# A nanobody against phosphoglycerate mutase

The target was the 2,3-diphosphoglycerate-dependent phosphoglycerate mutase from Eubacteriaceae.

Target sequence: MKFTLVRHVETTGNYENRFAGVTETLYTQKGKEQFIKLTNALKEYKVDNIYSSPISRALNIANKIGEYTNTEVKVIDVLSEMNFGIFENLTFEEVVRDHNEHWLGWESDYLNYQIPEGDSLKLFHQRISDFLDTIKNEDGTCMIVCHGGTIQSIVTHLLNLQVLDRWHFHIPLGGIVEISYKENFGMLNKLHSLV

Starting nanobody, numbered sequentially like the target: QVQLQESGGGLVQPGGSLRLSCAASGTLDVFGAYGWYRQAPGKERELVASIAGPGITKYAESVEGRFTISRDNVKNTLYLQMNSLKPEDTAMYYCRDFIRDSWGQGTQVTVSS

The two are predicted to dock like this:
Amino acid sequence: MKFTLVRHVETTGNYENRFAGVTETLYTQKGKEQFIKLTNALKEYKVDNIYSSPISRALNIANKIGEYTNTEVKVIDVLSEMNFGIFENLTFEEVVRDHNEHWLGWESDYLNYQIPEGDSLKLFHQRISDFLDTIKNEDGTCMIVCHGGTIQSIVTHLLNLQVLDRWHFHIPLGGIVEISYKENFGMLNKLHSLV
Amino acid sequence: QVQLQESGGGLVQPGGSLRLSCAASGTLDVFGAYGWYRQAPGKERELVASIAGPGITKYAESVEGRFTISRDNVKNTLYLQMNSLKPEDTAMYYCRDFIRDSWGQGTQVTVSS
């Protein structure tokens, strides 16, 4: 399988430095400009399948590319960003003020600590890995339109890396990652901003 | 636009301690990546310590066990605690935001007997 991974553009959550996993956010003015630039850059990217997160900030991009390429968009719930639970839509200052116990718990064991009402990194990575295992050995090409954390999980899984190796991969807003995967071997061919 | 400013350098005897601070003019990203570099006279700048994501730290072999990088996202400040200082730690120390590719102006650390 040849993967093209696309991170959504700037939202109010990004600009305000808020935890935005499942929280629906609006594009900023810069994000609207990035949306146009990103979707124009990808309008001739022909793939066999388009998969998308259900979250509007990603799905809007996937739907626009699907229109340009006349390709069905398949909405995949497990491609959502990490669910930050009780941290959703809070700044770091608000998290420390209102939920410091849970922040300290997460900081001490980022991999296994499950944020109340949310994910652990381990559970988040597992659901993405399980989806990838259903498609990675197929021939052809796909596009996945999703989130920074989701793309980090996809990259670490396809390259046979550890979950905590994800922090070596900075996925910019409006960024693209290209991976070729065959016979249990993944190769990172591109990590680039299109905006 | 984030500007970085180091402080806490100075003259110290071998075996002493210093704590460097790097104040950011804006918000440090909880999932960001930051580091401390040093440059001794006549040498190239080298990475000393880094912190990425919520708390993944790495150290140069020459400072491991003696130096500790940390950050305070409430105060938007990056720290380098330097213990058991040696003359070879004498350098200008710089903080860096890897994602924004920004540097501080540096703070001098001098370790002499």

Every structure and outcome described here was computed, and no binding was measured.

## 1. I to L at position 56

Changing I to L at position 56, in the nanobody's CDR2, gave a mutant that scored above the starting design and became the incumbent. I56 had rested against the target's W167. L56 kept that contact and reached the target's L164, while the binder's P54 gained contact with the target's W106. Leucine branches farther from the backbone than isoleucine, which may have suited this hydrophobic patch.

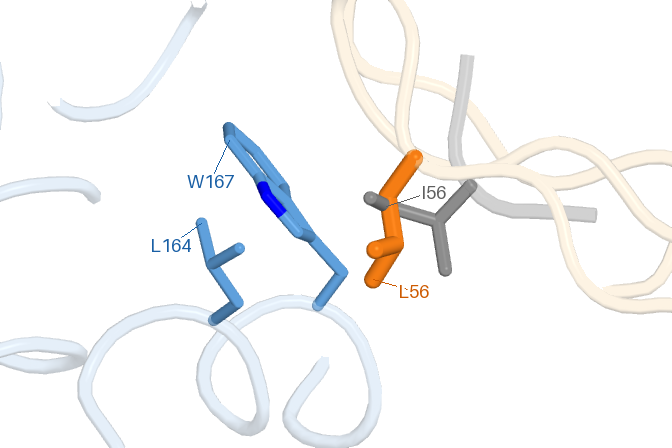
I to L at position 56 beside target L164 and W167, with the old side chain in gray, the new one in orange and the target's residues in blue. Only one of the repeated predictions is pictured each time, with dashes for its possible hydrogen bonds; the text follows the consensus of the predictions, so the two can differ.

## 2. P to I at position 54

Replacing P with I at position 54, also in CDR2, was expected to help, and this mutation too was carried forward. Proline had lain against the target's W106, Y110 and W167. Isoleucine retained them, added W103 and formed a backbone hydrogen bond to W167, while the binder's L56 picked up the target's H168. A branched aliphatic side chain probably filled this aromatic cluster more fully, and removing the proline ring also freed a backbone NH.

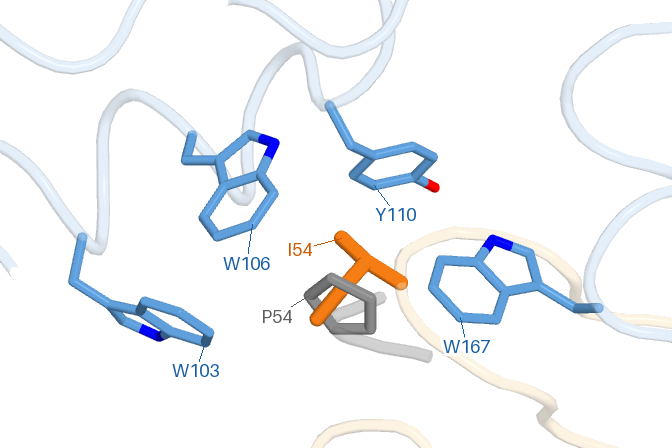
P to I at position 54 among target W103, W106, Y110 and W167.

## 3. L to V at position 56

With L to V at position 56, the mutant scored below the incumbent and was set aside. Valine still touched the target's W167 but exchanged H168 for Y110. The binder's I54 lost both its packing and its hydrogen bond with W167, suggesting that the shorter side chain altered how the neighboring part of the loop sat.

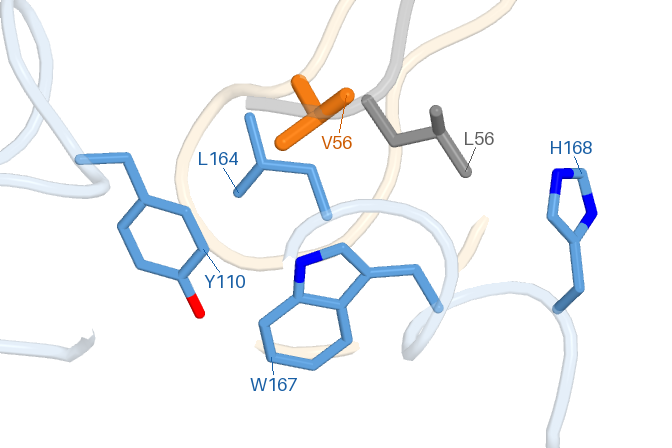
L to V at position 56 with target Y110, L164, W167 and H168.

## 4. G to S at position 55

G to S at position 55 in CDR2 left the mutant about level with the incumbent, which was retained. Glycine had only grazed the target's Y110 and L164. Serine lay against the target's E107 and hydrogen-bonded to its backbone, and the binder's I54 also met E107. However, I54 gave up its packing and hydrogen bond with the target's W167, and the binder's L56 lost H168. The gains and losses apparently cancelled.

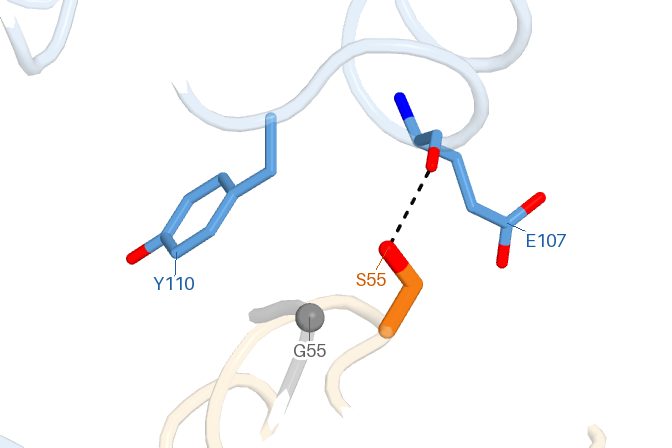
G to S at position 55 near target E107 and Y110.

## 5. I to N at position 54

The mutation of I to N at position 54 was expected to hurt severely and was rejected. Isoleucine had nestled among the target's W103, W106, Y110 and W167, whereas the mutant could not be placed reliably on the target. Asparagine is similar in size, but its amide needs hydrogen-bond partners, and burying it among aromatic rings was probably costly.

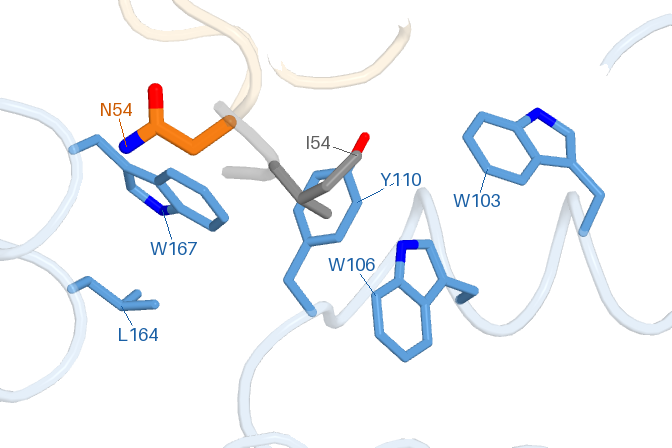
I to N at position 54 with target W103, W106, Y110, L164 and W167.

## 6. T to M at position 27, A to I at position 52, I to V at position 54

Combining T to M at position 27 in CDR1 with A to I at position 52 and I to V at position 54 in CDR2 produced a mutant that scored far below the incumbent. M27 and I52 turned glancing contacts into packing, against the target's N17 and W167 respectively. V54 kept the target's W103, W106 and Y110 and added E107, but lost W167 and the hydrogen bond to it. The binder's L56 also lost the target's H168. These contacts did not clearly explain so large a drop, and no single mutation could be blamed.

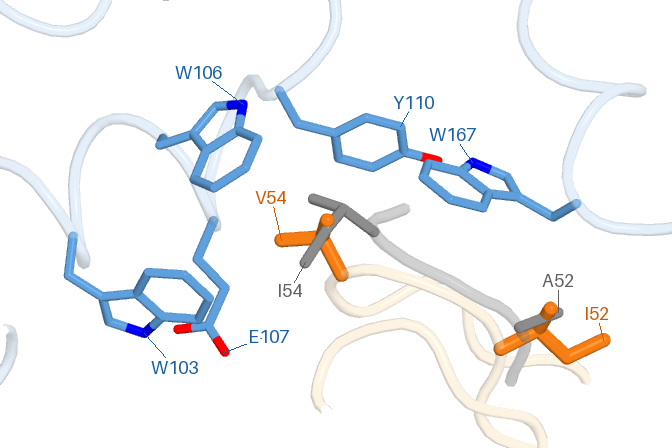
I to V at position 54 and A to I at position 52 with target W103, W106, E107, Y110 and W167.

## 7. G to S at position 53

A mutant carrying G to S at position 53 in CDR2 scored far below the incumbent. Glycine had just brushed the target's W167, and with serine no dependable binding arrangement emerged. There may have been no room for a side chain, or the loop may have needed backbone angles that only glycine adopts easily.

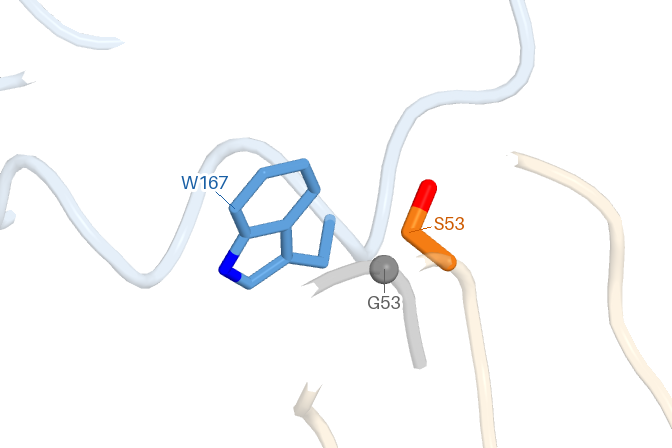
G to S at position 53 beside target W167.

## 8. T to I at position 27, G to D at position 55, I to K at position 99

Together, T to I at position 27, G to D at position 55 and I to K at position 99 were expected to hurt greatly, and none was kept. The binder's T27 and G55 had made only marginal contacts, while I99, in CDR3, had leaned on the target's H170. The mutant's placement was too uncertain to assign new ones. Aspartate near the target's acidic E107, or lysine replacing a hydrophobic contact, could have been unfavorable, but neither was tested alone.

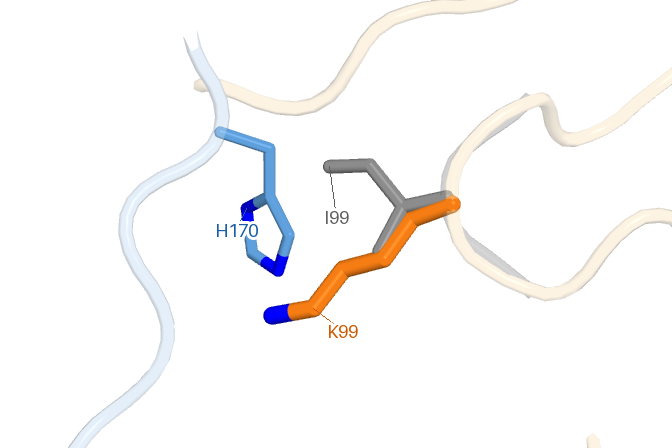
I to K at position 99 beside target H170, with the mutant laid onto the earlier design's pose.

## 9. I to L at position 54

Exchanging I for L at position 54 made little predicted difference, so the incumbent stood. Leucine preserved the packing against the target's W106, Y110 and W167, along with the backbone hydrogen bond. Contact with the target's W103 disappeared, as did the hydrogen bond from the binder's K58 to the target's H168. The aromatic cluster seemed to accept either aliphatic shape.

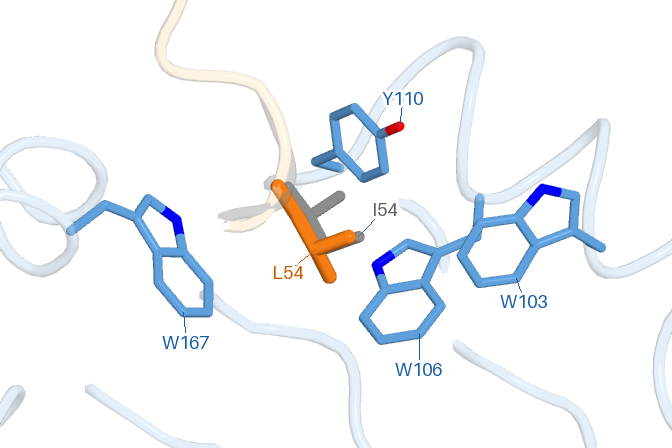
I to L at position 54 among target W103, W106, Y110 and W167.

## 10. G to P at position 53

G to P at position 53 scored far below the incumbent. In place of glycine's light touch on the target's W167, there was no trustworthy model of the complex. Proline both adds bulk and restricts the backbone, so, as with serine, either crowding or a changed loop shape could have been responsible.

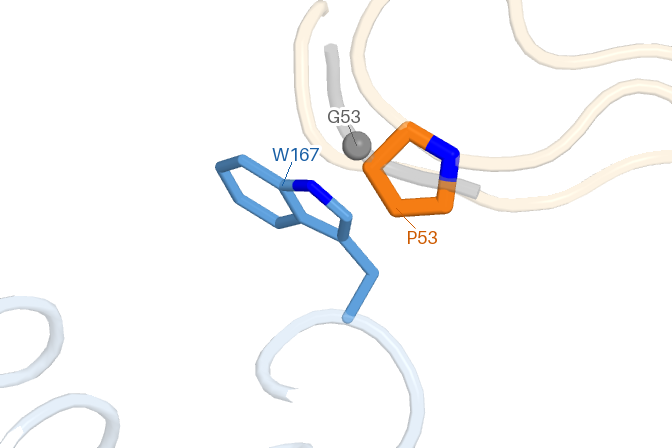
G to P at position 53 beside target W167.

## 11. F to S at position 31

Substituting S for F at position 31 in CDR1 was expected to hurt badly, and phenylalanine stayed. Its ring had been surrounded by the target's F19, F84, W106 and W167, and the serine mutant found no convincing fit. A small hydroxyl-bearing side chain would presumably have left this aromatic pocket largely empty.

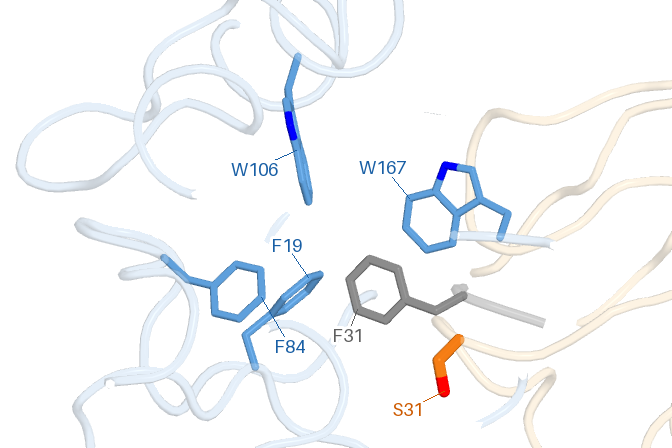
F to S at position 31 among target F19, F84, W106 and W167.

## 12. I to F at position 54

The mutant with I to F at position 54 scored below the incumbent and was dropped. Phenylalanine reproduced isoleucine's contacts with the target's W103, W106, Y110 and W167, including the backbone hydrogen bond, but the binder's V30 lost the target's W103. The larger ring may have eased the neighboring CDR1 away without adding useful packing of its own.

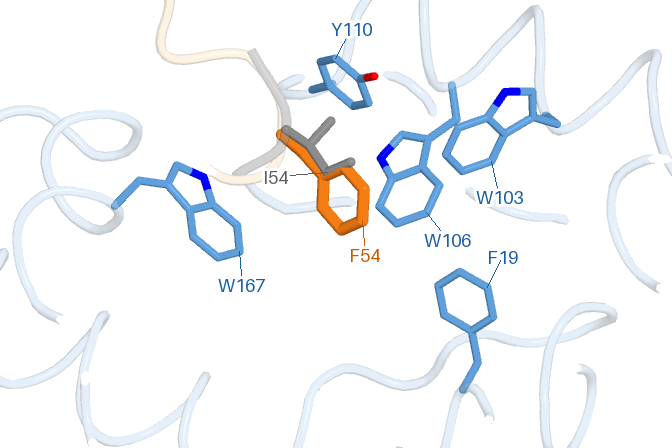
I to F at position 54 with target F19, W103, W106, Y110 and W167.

## 13. T to N at position 27, I to F at position 54, G to H at position 55

When T to N at position 27, I to F at position 54 and G to H at position 55 were made together, the mutant scored far below the incumbent. It could not be positioned with confidence, so the fate of the packing at position 54 was unknown. F54 alone had cost less, which implicated N27, H55 or the combination. Adjacent bulky rings might have crowded the CDR2 loop.

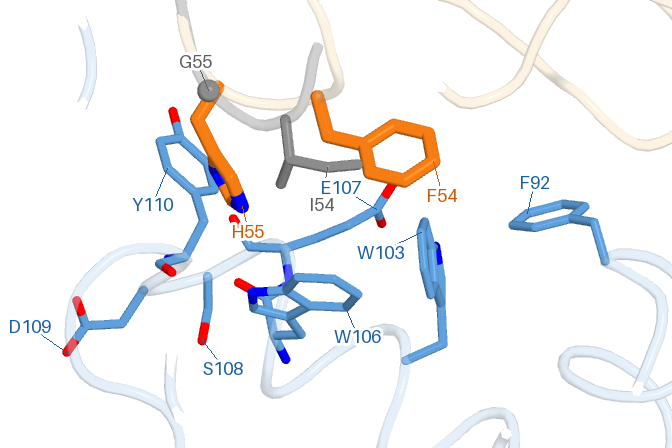
I to F at position 54 and G to H at position 55, laid onto the earlier design's pose, near target W103, W106, E107 and Y110.

## 14. G to A at position 53

G to A at position 53 was expected to hurt heavily and was discarded. Adding just a methyl group where glycine had skimmed the target's W167 left no reliable complex. Since alanine fared like serine and proline, the likely requirement was glycine itself, for its size or its backbone freedom.

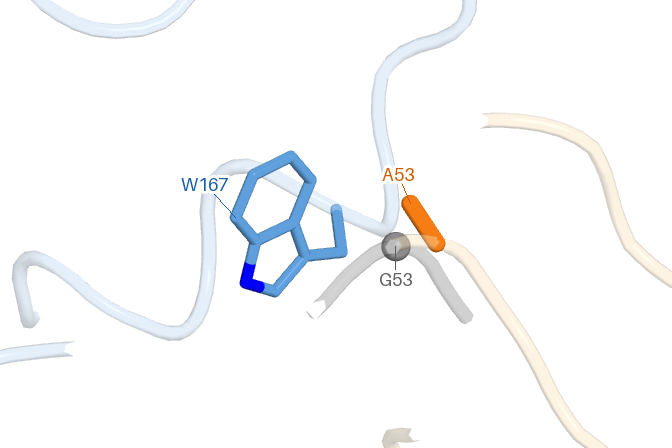
G to A at position 53 beside target W167.

## 15. F to I at position 31

Changing F to I at position 31 gave a mutant that scored far below the incumbent. No credible arrangement replaced phenylalanine's packing against the target's F19, F84, W106 and W167. Taken with the serine result, this suggested that hydrophobicity alone was insufficient and that the pocket favored a broad, flat ring.

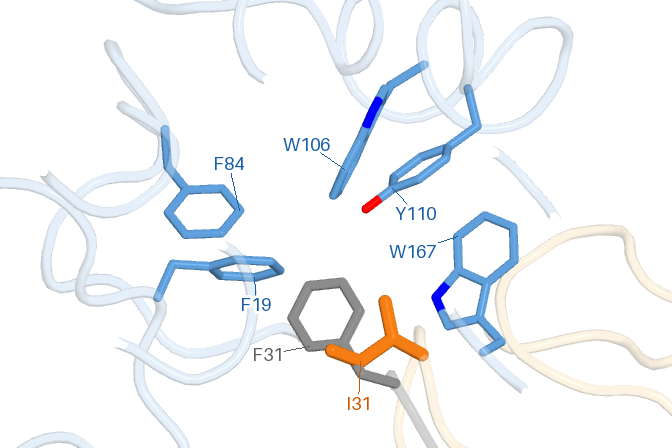
F to I at position 31 with target F19, F84, W106, Y110 and W167.

## 16. I to V at position 54, G to S at position 55, L to V at position 56

The combination of I to V at position 54, G to S at position 55 and L to V at position 56 scored above the incumbent and replaced it. V54 lay against the target's W103, W106, E107 and Y110, giving up the packing and hydrogen bond with W167. S55 touched E107 and hydrogen-bonded to its backbone. V56 lost the target's H168 but kept W167 and gained Y110 and L164.

Alone, S55 had been neutral and V56 unfavorable, while V54 had appeared only in a poorly scoring combination. The gain therefore could not be assigned to one mutation. Compact valines on either side of the serine may have let the loop settle toward E107 while staying packed.

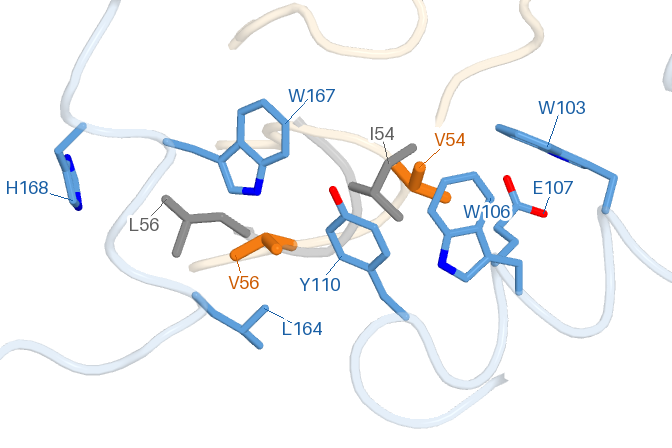
I to V at position 54 and L to V at position 56 with target W103, W106, E107, Y110, L164, W167 and H168.

## What the predictions favored

The best design carried P to V at position 54, G to S at position 55 and I to V at position 56. It scored far above the start, with a moderately confident predicted interface.

Final sequence: QVQLQESGGGLVQPGGSLRLSCAASGTLDVFGAYGWYRQAPGKERELVASIAGVSVTKYAESVEGRFTISRDNVKNTLYLQMNSLKPEDTAMYYCRDFIRDSWGQGTQVTVSS

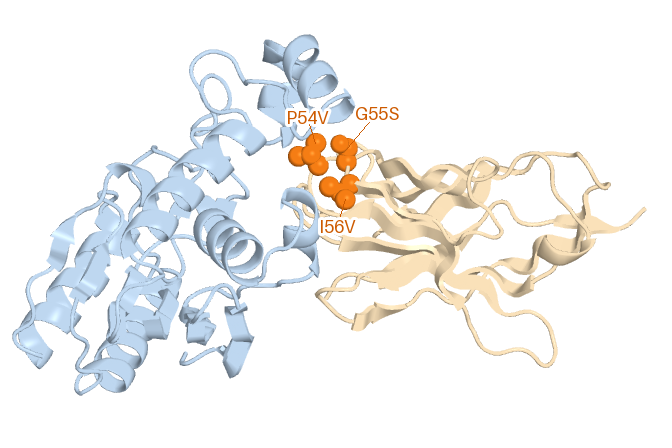
The whole final complex, with the target in pale blue, the binder in pale orange and side chains that differ from the start as orange spheres.

The predictions favored close packing against the target's aromatic surface. The binder's F31 filled the pocket of F19, F84, W106 and W167, and its G53 tolerated none of the replacements tried. Position 54 suited a medium-sized aliphatic side chain facing the target's W103, W106 and Y110. The best arrangement joined V54 with S55, bonded to the backbone of the target's E107, and V56, against the target's Y110, L164 and W167.

Supporting contacts, none tested in isolation, came from the binder's V30 on the target's F19, F92 and W103, A52 on W167, K58 hydrogen-bonded to H168, and I99 on H170. The framework added N73 on the target's F92 and V74 on F92 and V96.

The predictions argued against losing the ring at binder position 31, adding a side chain at 53, or placing a polar amide or bulky ring at 54. They also favored treating positions 54 to 56 as a unit, since V56 was expected to hurt alone yet belonged to the best combination.